# Tuning a minibinder against an SseB C-terminal domain protein

The target is an SseB protein C-terminal domain-containing protein from Gammaproteobacteria.

Target sequence: MNDVQLLLSAQRAMLFNISPKFRMISIDVDRAGVLQVLVIISSEVDEEEKDLMYSFAGEIEGDYSEILSTNVEFLVNCDDINLIPRLPKIVFSLYQ

Starting binder sequence: GKYTVAEEVGDDPSKARAYFEYDEEDDTYILTYLFAEDEDNAELVAHLFEEAEEESEDTLILKSLSGSQEAEVDGDTLTVEINGRTLTLTRVN

Structure prediction before any mutation:
Amino acid sequence: MNDVQLLLSAQRAMLFNISPKFRMISIDVDRAGVLQVLVIISSEVDEEEKDLMYSFAGEIEGDYSEILSTNVEFLVNCDDINLIPRLPKIVFSLYQ
Amino acid sequence: GKYTVAEEVGDDPSKARAYFEYDEEDDTYILTYLFAEDEDNAELVAHLFEEAEEESEDTLILKSLSGSQEAEVDGDTLTVEINGRTLTLTRVN
Repeated sequence: MNDVQLLLSAQRAMLFNISPKFRMISIDVDRAGVLQVLVIISSEVDEEEKDLMYSFAGEIEGDYSEILSTNVEFLVNCDDINLIPRLPKIVFSLYQ
Repeated sequence: GKYTVAEEVGDDPSKARAYFEYDEEDDTYILTYLFAEDEDNAELVAHLFEEAEEESEDTLILKSLSGSQEAEVDGDTLTVEINGRTLTLTRVN
């Protein structure tokens, strides 16, 4: 799995799975084969909103056998987008 | 409706990938596009819009909190210029 394959999978997976509360989504596939997903949110999300990101992660995991499990974390952070924490691959951001 | 760039080529970095989609649940529109210099140097960009207004039969105005983006419509084709690039998307059923 290369960057193009991963990002194309993420591009497909994020459609229909984005809440207006999401400020940034970033990902990394670590050495243990875990798809790490960090979701920066403007305010606390409910279970339906969390399920959007569980579905997002599951769709990517389903595309590649190298991905053995997923981990999704939500962090409330309203700082300037340039100051917030992120994983190596940003796949969604509110700002252009 | 949905728009896509017509071709997906995993190892061809010269071909852009773009999607424009309406999310009925949130009443929002998402434009995504991928740039790749090669298979290990790629970047995905996404823009969310809260409104899409038909200004005329040939023009769609995509509105976000940060501003507006004009898109040209010609039949099943949507054309948008963004970040110095021209993206051409064809509607899918």

All structures and outcomes here are computed predictions, not experimental measurements.

## Design 1: Tyr22Thr

The binder's Tyr22, on strand 2, only grazes the target's Phe16. If we make Tyr22Thr, do we lose predicted affinity?

Prediction: Yes, affinity falls sharply.

The binder can no longer be placed on the target with confidence. So slight a contact cannot explain that, but the tyrosine ring may support the binder's own fold. The starting design remains the running best.

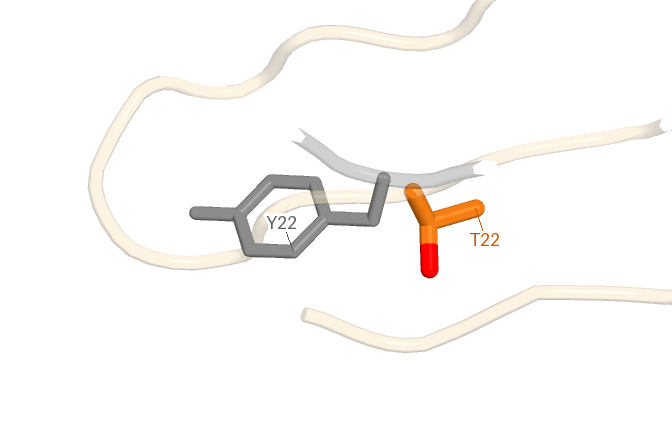
Tyr22Thr, with the old side chain in gray and the new in orange; target residues, blue in the close-ups, are too distant to appear here. Here and below, any dashes link polar atoms that lie close in one sampled model; only those that persist from model to model count as bonds in the text.

## Design 2: Tyr19Gln and Leu34Ile

Binder Tyr19, on strand 2, rests against target Gln11 and Leu15, while Leu34, on strand 3, meets target Leu7 and Leu8. Can the Tyr19Gln/Leu34Ile variant be expected to out-bind the running best?

Prediction: No, it falls short.

No reliable model of the complex emerges. Losing an aromatic ring and reshaping a leucine may spoil the fit to these target leucines, though either mutation could be responsible.

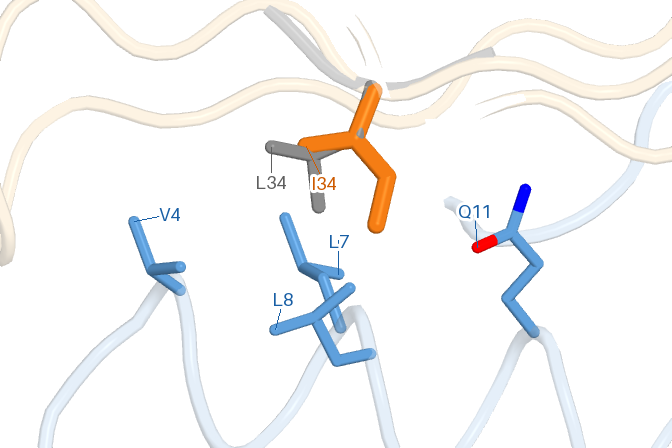
Leu34Ile beside target Val4, Leu7, Leu8 and Gln11.

## Design 3: Ser66Glu

Ser66 sits in a binder loop, just within reach of target Gln96. Is the Ser66Glu variant predicted to be a stronger binder than the running best?

Prediction: No, about equivalent.

Glu66 settles against target Gln96, and binder Tyr19 and His47 gain hydrogen bonds to the target backbone at Gln11 and Ser93, respectively. These additions bring no clear benefit, and the mutation is not kept.

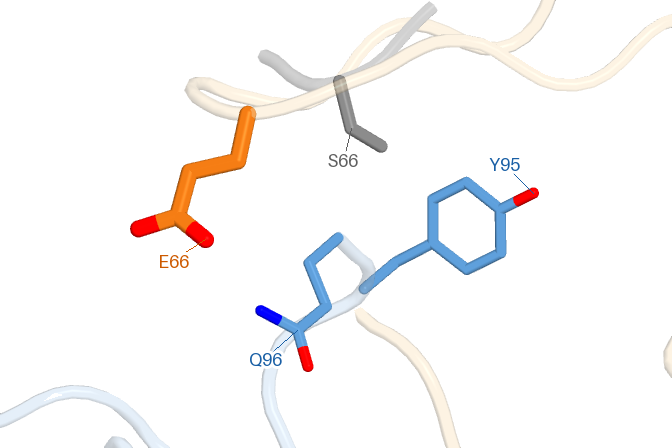
Ser66Glu near target Tyr95 and Gln96.

## Design 4: Gln69Leu

Gln69, on the binder's strand 6, has no lasting contact with the target. Is the Gln69Leu variant expected to bind less or more avidly than the running best?

Prediction: Far more avidly.

Leu69 lies against target Tyr95. The two hydrogen bonds seen in design 3 also appear, but they brought no gain there, so the likelier cause is the leucine shielding an aromatic ring from water. This becomes the running best.

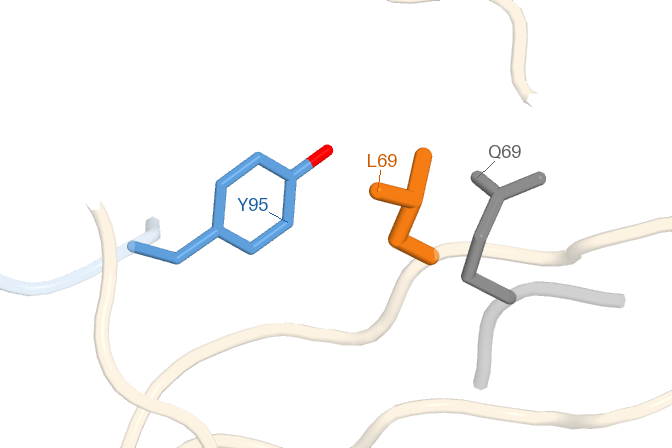
Gln69Leu next to target Tyr95.

## Design 5: Glu21Gln and Asp23Asn

On binder strand 2, Glu21 touches target Leu15 and Phe16, and Asp23 touches that same phenylalanine. If we make Glu21Gln and Asp23Asn, do we lose predicted affinity?

Prediction: No, we gain it.

The contacts actually thin out. Gln21 keeps only target Phe16, which Asn23 hardly reaches. Binder Tyr19 loses its hydrogen bond, and binder Asp26 leaves target Pro20. A plausible reason for the gain is that neutral amides are easier than charged acids to hold against a nonpolar patch. Both mutations join the running best.

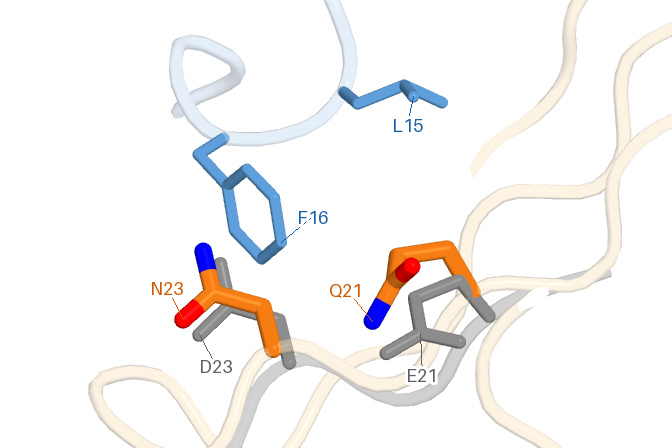
Glu21Gln and Asp23Asn with target Leu15 and Phe16.

## Design 6: Asp40Asn and Leu69Gln

Asp40, in a binder loop, brushes target Asn2 and Asp3, while binder Leu69 covers target Tyr95. Can the Asp40Asn/Leu69Gln variant out-bind the running best in the model?

Prediction: No, it falls short.

Asn40 stays peripheral. Gln69 touches and hydrogen-bonds to target Tyr95, and the backbone of binder Ser68 bonds to it too, but binder Ser64 loses its hydrogen bond there and Ile82 its packing. Together with design 4, this suggests that the ring prefers nonpolar company, although Asn40 may share the blame.

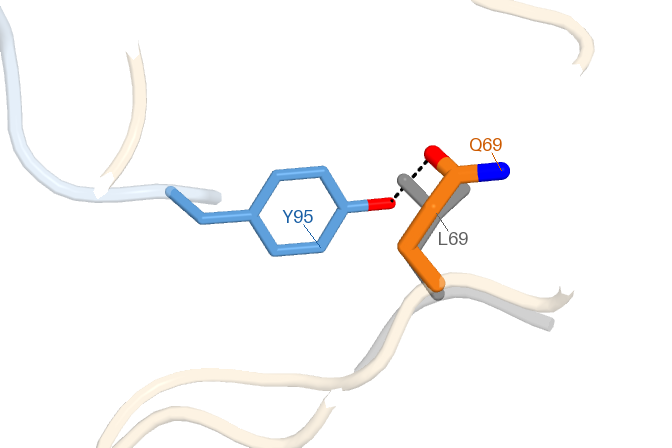
Leu69Gln beside target Tyr95.

## Design 7: Thr32Asn and Asp38Met

On binder strand 3, Thr32 touches and hydrogen-bonds to target Gln11, and Asp38 skims target Val4. Is the Thr32Asn/Asp38Met variant a stronger predicted binder than the running best?

Prediction: No, much weaker.

Both new side chains keep the old contacts, and only the contact between binder Ala42 and target Asp3 disappears. That hardly accounts for so large a drop.

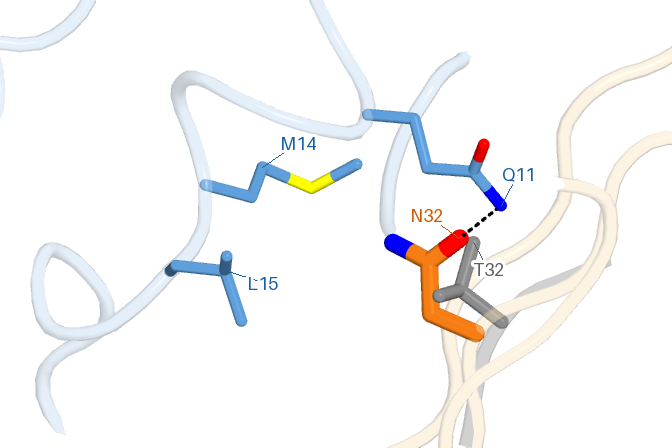
Thr32Asn among target Gln11, Met14 and Leu15.

## Design 8: Ile30Val and Glu39Trp

Binder Ile30, on strand 3, meets target Met14. Glu39, in a binder loop, touches and hydrogen-bonds to target Asn2, while its backbone pairs with that of target Asp3 and Val4. Should we expect the Ile30Val/Glu39Trp variant to bind less or more avidly than the running best?

Prediction: Less avidly.

Val30 loses target Met14 and only grazes Ile18, and binder Leu48 leaves target Pro20. Trp39 keeps the backbone pairing and leans on target Asn2 and Val4, but lacks the hydrogen bond to Asn2. Either thinner nonpolar packing or that missing bond could explain the decline.

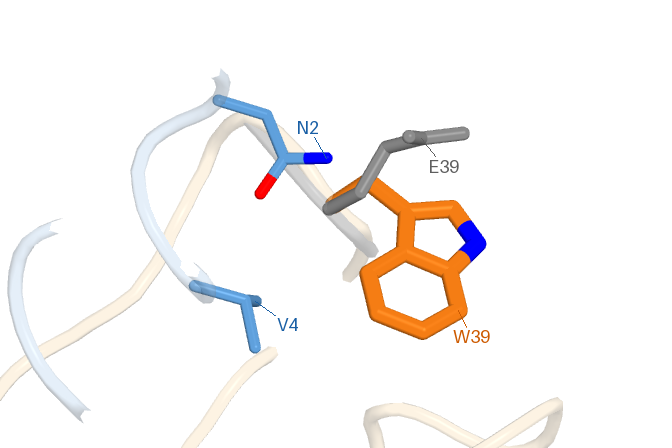
Glu39Trp with target Asn2 and Val4.

## Design 9: Glu39Ile and Asp40Arg

In the same binder loop, Glu39 holds target Asn2, Asp3 and Val4, while its neighbour Asp40 makes only glancing contact. If we make Glu39Ile and Asp40Arg, do we lose modelled affinity?

Prediction: Yes, affinity falls.

Ile39 still touches target Asn2, but the position's hydrogen bonds vanish, and binder Ala42 parts from target Asp3. Arg40 forms no salt bridge with that aspartate. The loop appears to lose its grip without gaining a charge pair in return.

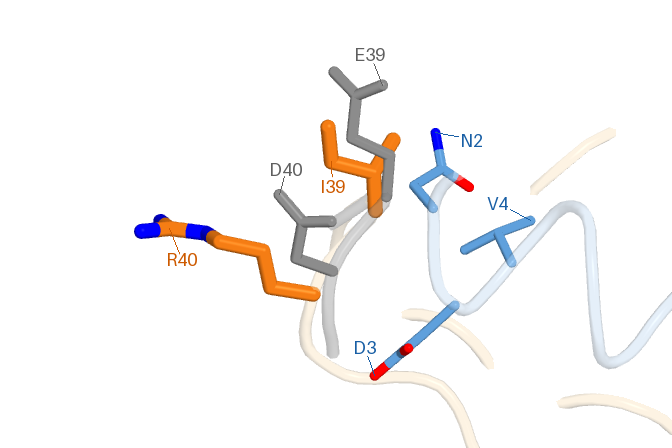
Glu39Ile and Asp40Arg near target Asn2, Asp3 and Val4.

## Design 10: His47Ile

His47, on binder strand 4, hydrogen-bonds to the backbone of target Ser93 and rests against target Tyr95. Can the His47Ile variant be expected to out-bind the running best?

Prediction: No, it falls far short.

Ile47 still meets the tyrosine, but its side chain cannot form hydrogen bonds. Binder Ser64 also loses its bond to target Tyr95, and packing shifts around target Met14 and Pro20. The histidine's polar link probably helps align the wider interface.

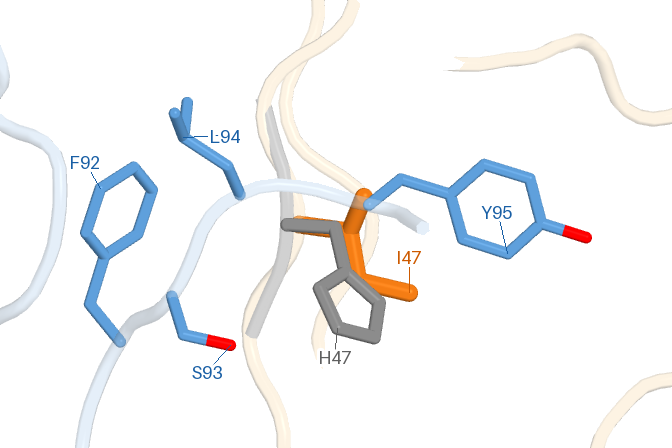
His47Ile alongside target Phe92, Ser93, Leu94 and Tyr95.

## Design 11: Thr32Asn

Binder Thr32, the strand 3 partner of target Gln11, now changes alone. Is the Thr32Asn variant predicted to be a stronger binder than the running best?

Prediction: No, much weaker.

This mutation is therefore damaging even without Asp38Met. Asn32 still bonds to target Gln11, but binder Ile30 shifts from target Met14 to Ile18, and binder Leu48 loses target Ile18 and Pro20. Threonine's branched shape suits a strand and may keep the surrounding side chains in position.

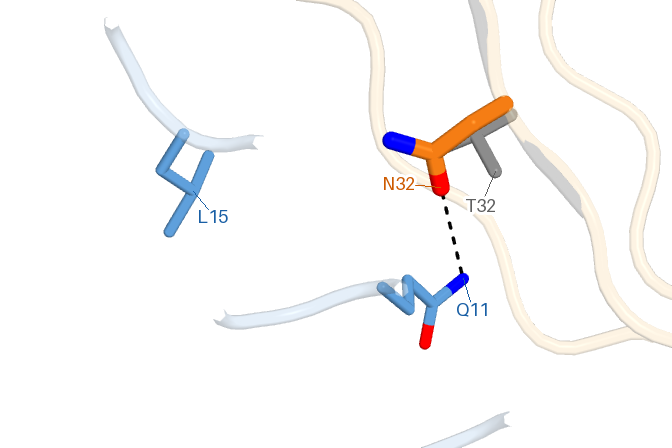
Thr32Asn with target Gln11 and Leu15.

## Design 12: Asp40Lys and Glu43Asp

Binder Asp40 lies at the fringe of target Asn2 and Asp3, and Glu43, on binder strand 4, scarcely reaches target Leu7. Is the Asp40Lys/Glu43Asp variant modelled to bind less or more avidly than the running best?

Prediction: Far less avidly.

Both new side chains remain marginal, while binder Glu39 loses its backbone bond to target Val4. The contacts explain little else. Aspartate, a poor strand former, may unsettle strand 4, or lysine may disturb the loop.

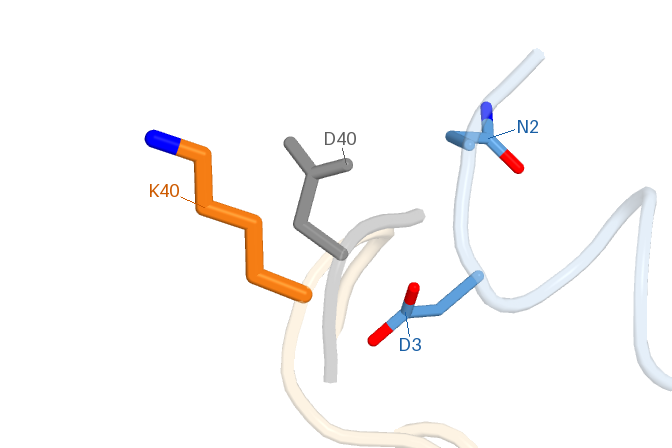
Asp40Lys near target Asn2 and Asp3.

## Design 13: Ala18Val and Leu44Ala

Ala18, on binder strand 2, just brushes target Gln11, whereas Leu44, on strand 4, nestles among target Leu7, Gln11 and Val91. If we make Ala18Val and Leu44Ala, do we lose predicted affinity?

Prediction: Yes, affinity falls steeply.

Val18 makes no consistent contact, and Ala44 reaches only target Leu7. Backbone hydrogen bonds rearrange, and binder Tyr19 and Gln21 lose packing against target Gln11 and Phe16, respectively. A cavity left by the leucine is a plausible cause, though the valine may also matter.

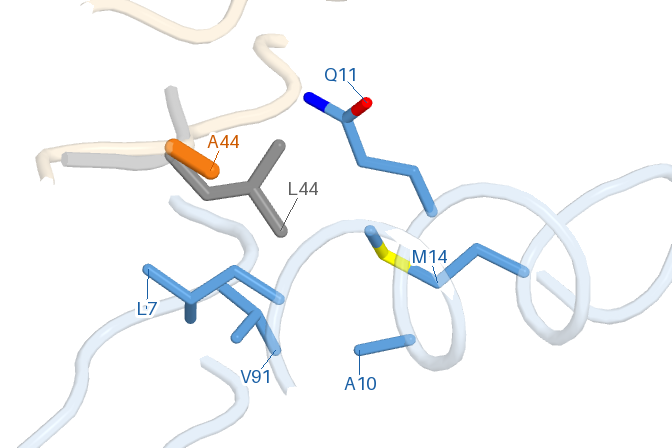
Leu44Ala amid target Leu7, Ala10, Gln11, Met14 and Val91.

## Design 14: Glu25Lys and Asp26Phe

In the binder loop after strand 2, Glu25 has no stable target contact, and Asp26 only skirts target Ile18 and Pro20. Can the Glu25Lys/Asp26Phe variant out-bind the running best in the model?

Prediction: Yes, it can.

Lys25 forms a salt bridge with target Glu48, and Phe26 tucks against target Ile18, Ser19, Pro20 and Leu52, although binder Ala42 loses target Asp3. A complementary charge and a ring on a largely nonpolar patch could both help, and their shares cannot be separated. The pair joins the running best.

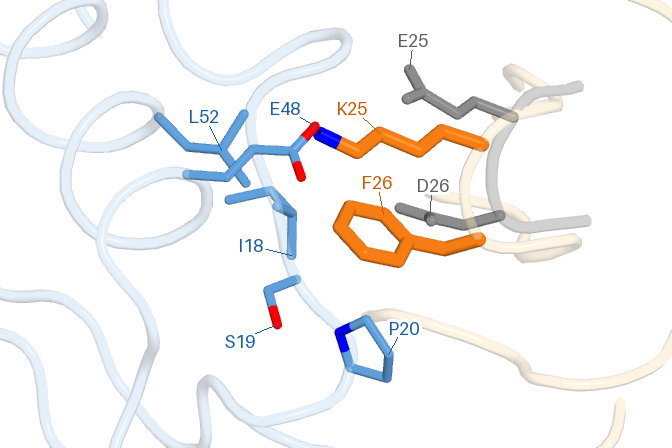
Asp26Phe and Glu25Lys with target Ile18, Ser19, Pro20, Glu48 and Leu52.

## Design 15: Gln21Glu and His47Met

Binder Gln21 now touches target Leu15 and Phe16, while binder His47 bonds to the backbone of target Ser93 and meets Tyr95. Is the Gln21Glu/His47Met variant a stronger predicted binder than the running best?

Prediction: No, weaker.

Glu21 keeps only target Phe16, and Met47 only target Tyr95. On binder strand 4, Ala46 also loses its backbone bond to target Ser93, and Leu48 and Phe49 lose packing. Both the restored charge and the missing histidine may cost something, in line with designs 5 and 10.

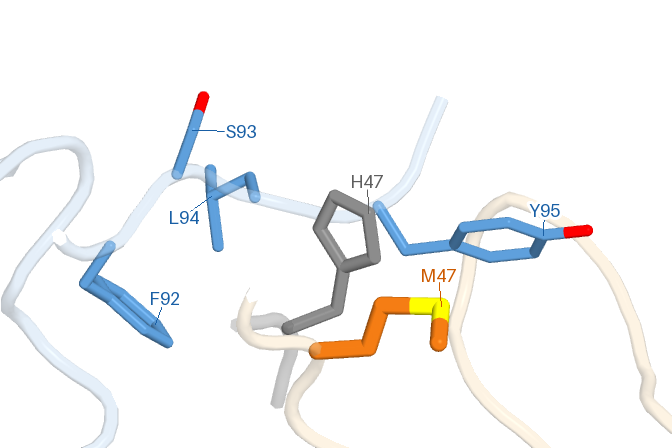
His47Met beside target Phe92, Ser93, Leu94 and Tyr95.

## Design 16: Arg17Gln and Ser68Trp

Arg17, on binder strand 2, lies against target Leu8 and bonds through its backbone to target Gln11. Ser68, on binder strand 6, grazes target Tyr95. Is the Arg17Gln/Ser68Trp variant expected to bind less or more avidly than the running best?

Prediction: Less avidly.

Gln17 preserves both contacts, while Trp68 finds no steady partner. Binder Thr32 now bonds to target Gln11 through its backbone instead, and binder Ala46 loses target Met14 and its bond to Ser93. Either the lost positive charge or the added bulk may shift the fit.

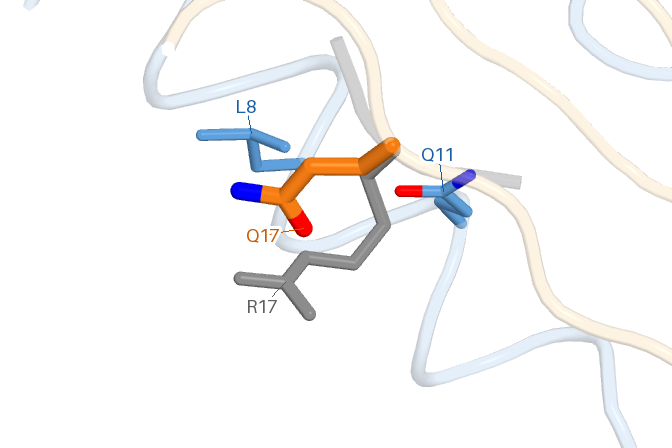
Arg17Gln with target Leu8 and Gln11.

## Design 17: Leu44Tyr and Ala46Tyr

On binder strand 4, Leu44 meets target Leu7, Gln11 and Val91, and Ala46 touches target Met14 and Phe92 while pairing backbones with Ser93. If we make Leu44Tyr and Ala46Tyr, do we lose modelled affinity?

Prediction: Yes, affinity falls a long way.

Tyr44 keeps the leucine's contacts and adds a bond to the backbone of target Val91, while Tyr46 lies along target Val91 to Ser93. However, binder positions 46 and 47 lose their bonds to that serine, and binder Glu39 loses its backbone pairing. The added bulk probably wedges the proteins apart.

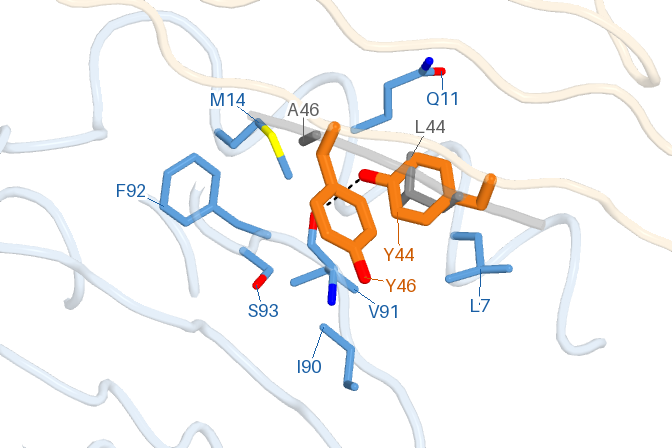
Leu44Tyr and Ala46Tyr among target Leu7, Gln11, Met14 and Ile90 to Ser93.

## Design 18: Arg17Lys

Binder Arg17 offers its side chain to target Leu8 and its backbone to target Gln11. Can the Arg17Lys variant be expected to out-bind the running best?

Prediction: No, it roughly ties.

Lys17 makes the same contacts, suggesting that either long, positive side chain serves here. The running best keeps its arginine.

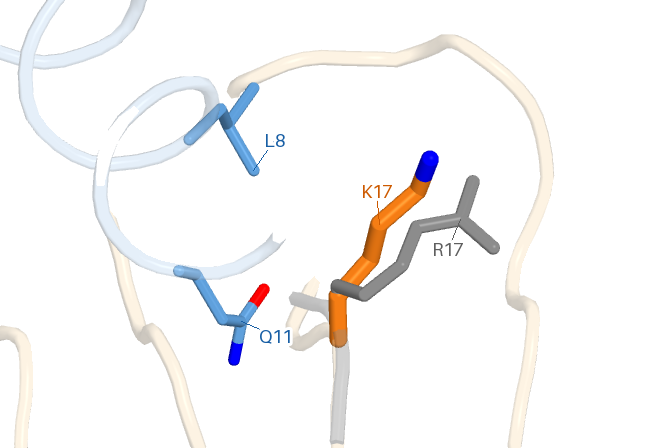
Arg17Lys with target Leu8 and Gln11.

## What this target wants from a binder

The best overall is design 14, which carries Glu21Gln, Asp23Asn, Glu25Lys, Asp26Phe and Gln69Leu. Its interface is modelled with confidence, and it is predicted to bind far better than the starting design.

Final binder sequence: GKYTVAEEVGDDPSKARAYFQYNEKFDTYILTYLFAEDEDNAELVAHLFEEAEEESEDTLILKSLSGSLEAEVDGDTLTVEINGRTLTLTRVN

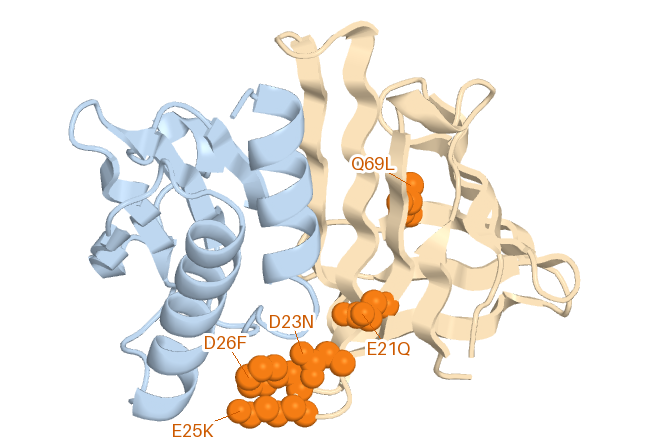
The final complex, with the target in pale blue, the binder in pale orange and side chains that differ from the start as orange spheres.

The predictions favor nonpolar cover for target Tyr95, and leucine at binder position 69 is the only gain traced to a single mutation. From paired mutations, they favor neutral amides at binder positions 21 and 23 near target Leu15 and Phe16, along with lysine at 25 facing target Glu48 and phenylalanine at 26 against target Ile18, Pro20 and Leu52.

They also favor preserving the binder's central contacts: Thr32 at target Gln11, and His47 at the backbone of target Ser93. With less direct support, they favor keeping binder Tyr19, Ile30, Leu34 and Leu44 for packing, a small alanine at 46, Glu39 for its hydrogen bonds near the target's N-terminus, and arginine or lysine at 17.

The binder changes that the predictions disfavor include threonine at 22, asparagine at 32, a nonpolar replacement at 47 and paired tyrosines at 44 and 46. Every design that replaces binder Asp40 also fares worse, though always alongside another mutation, so even a residue with little target contact may be worth keeping.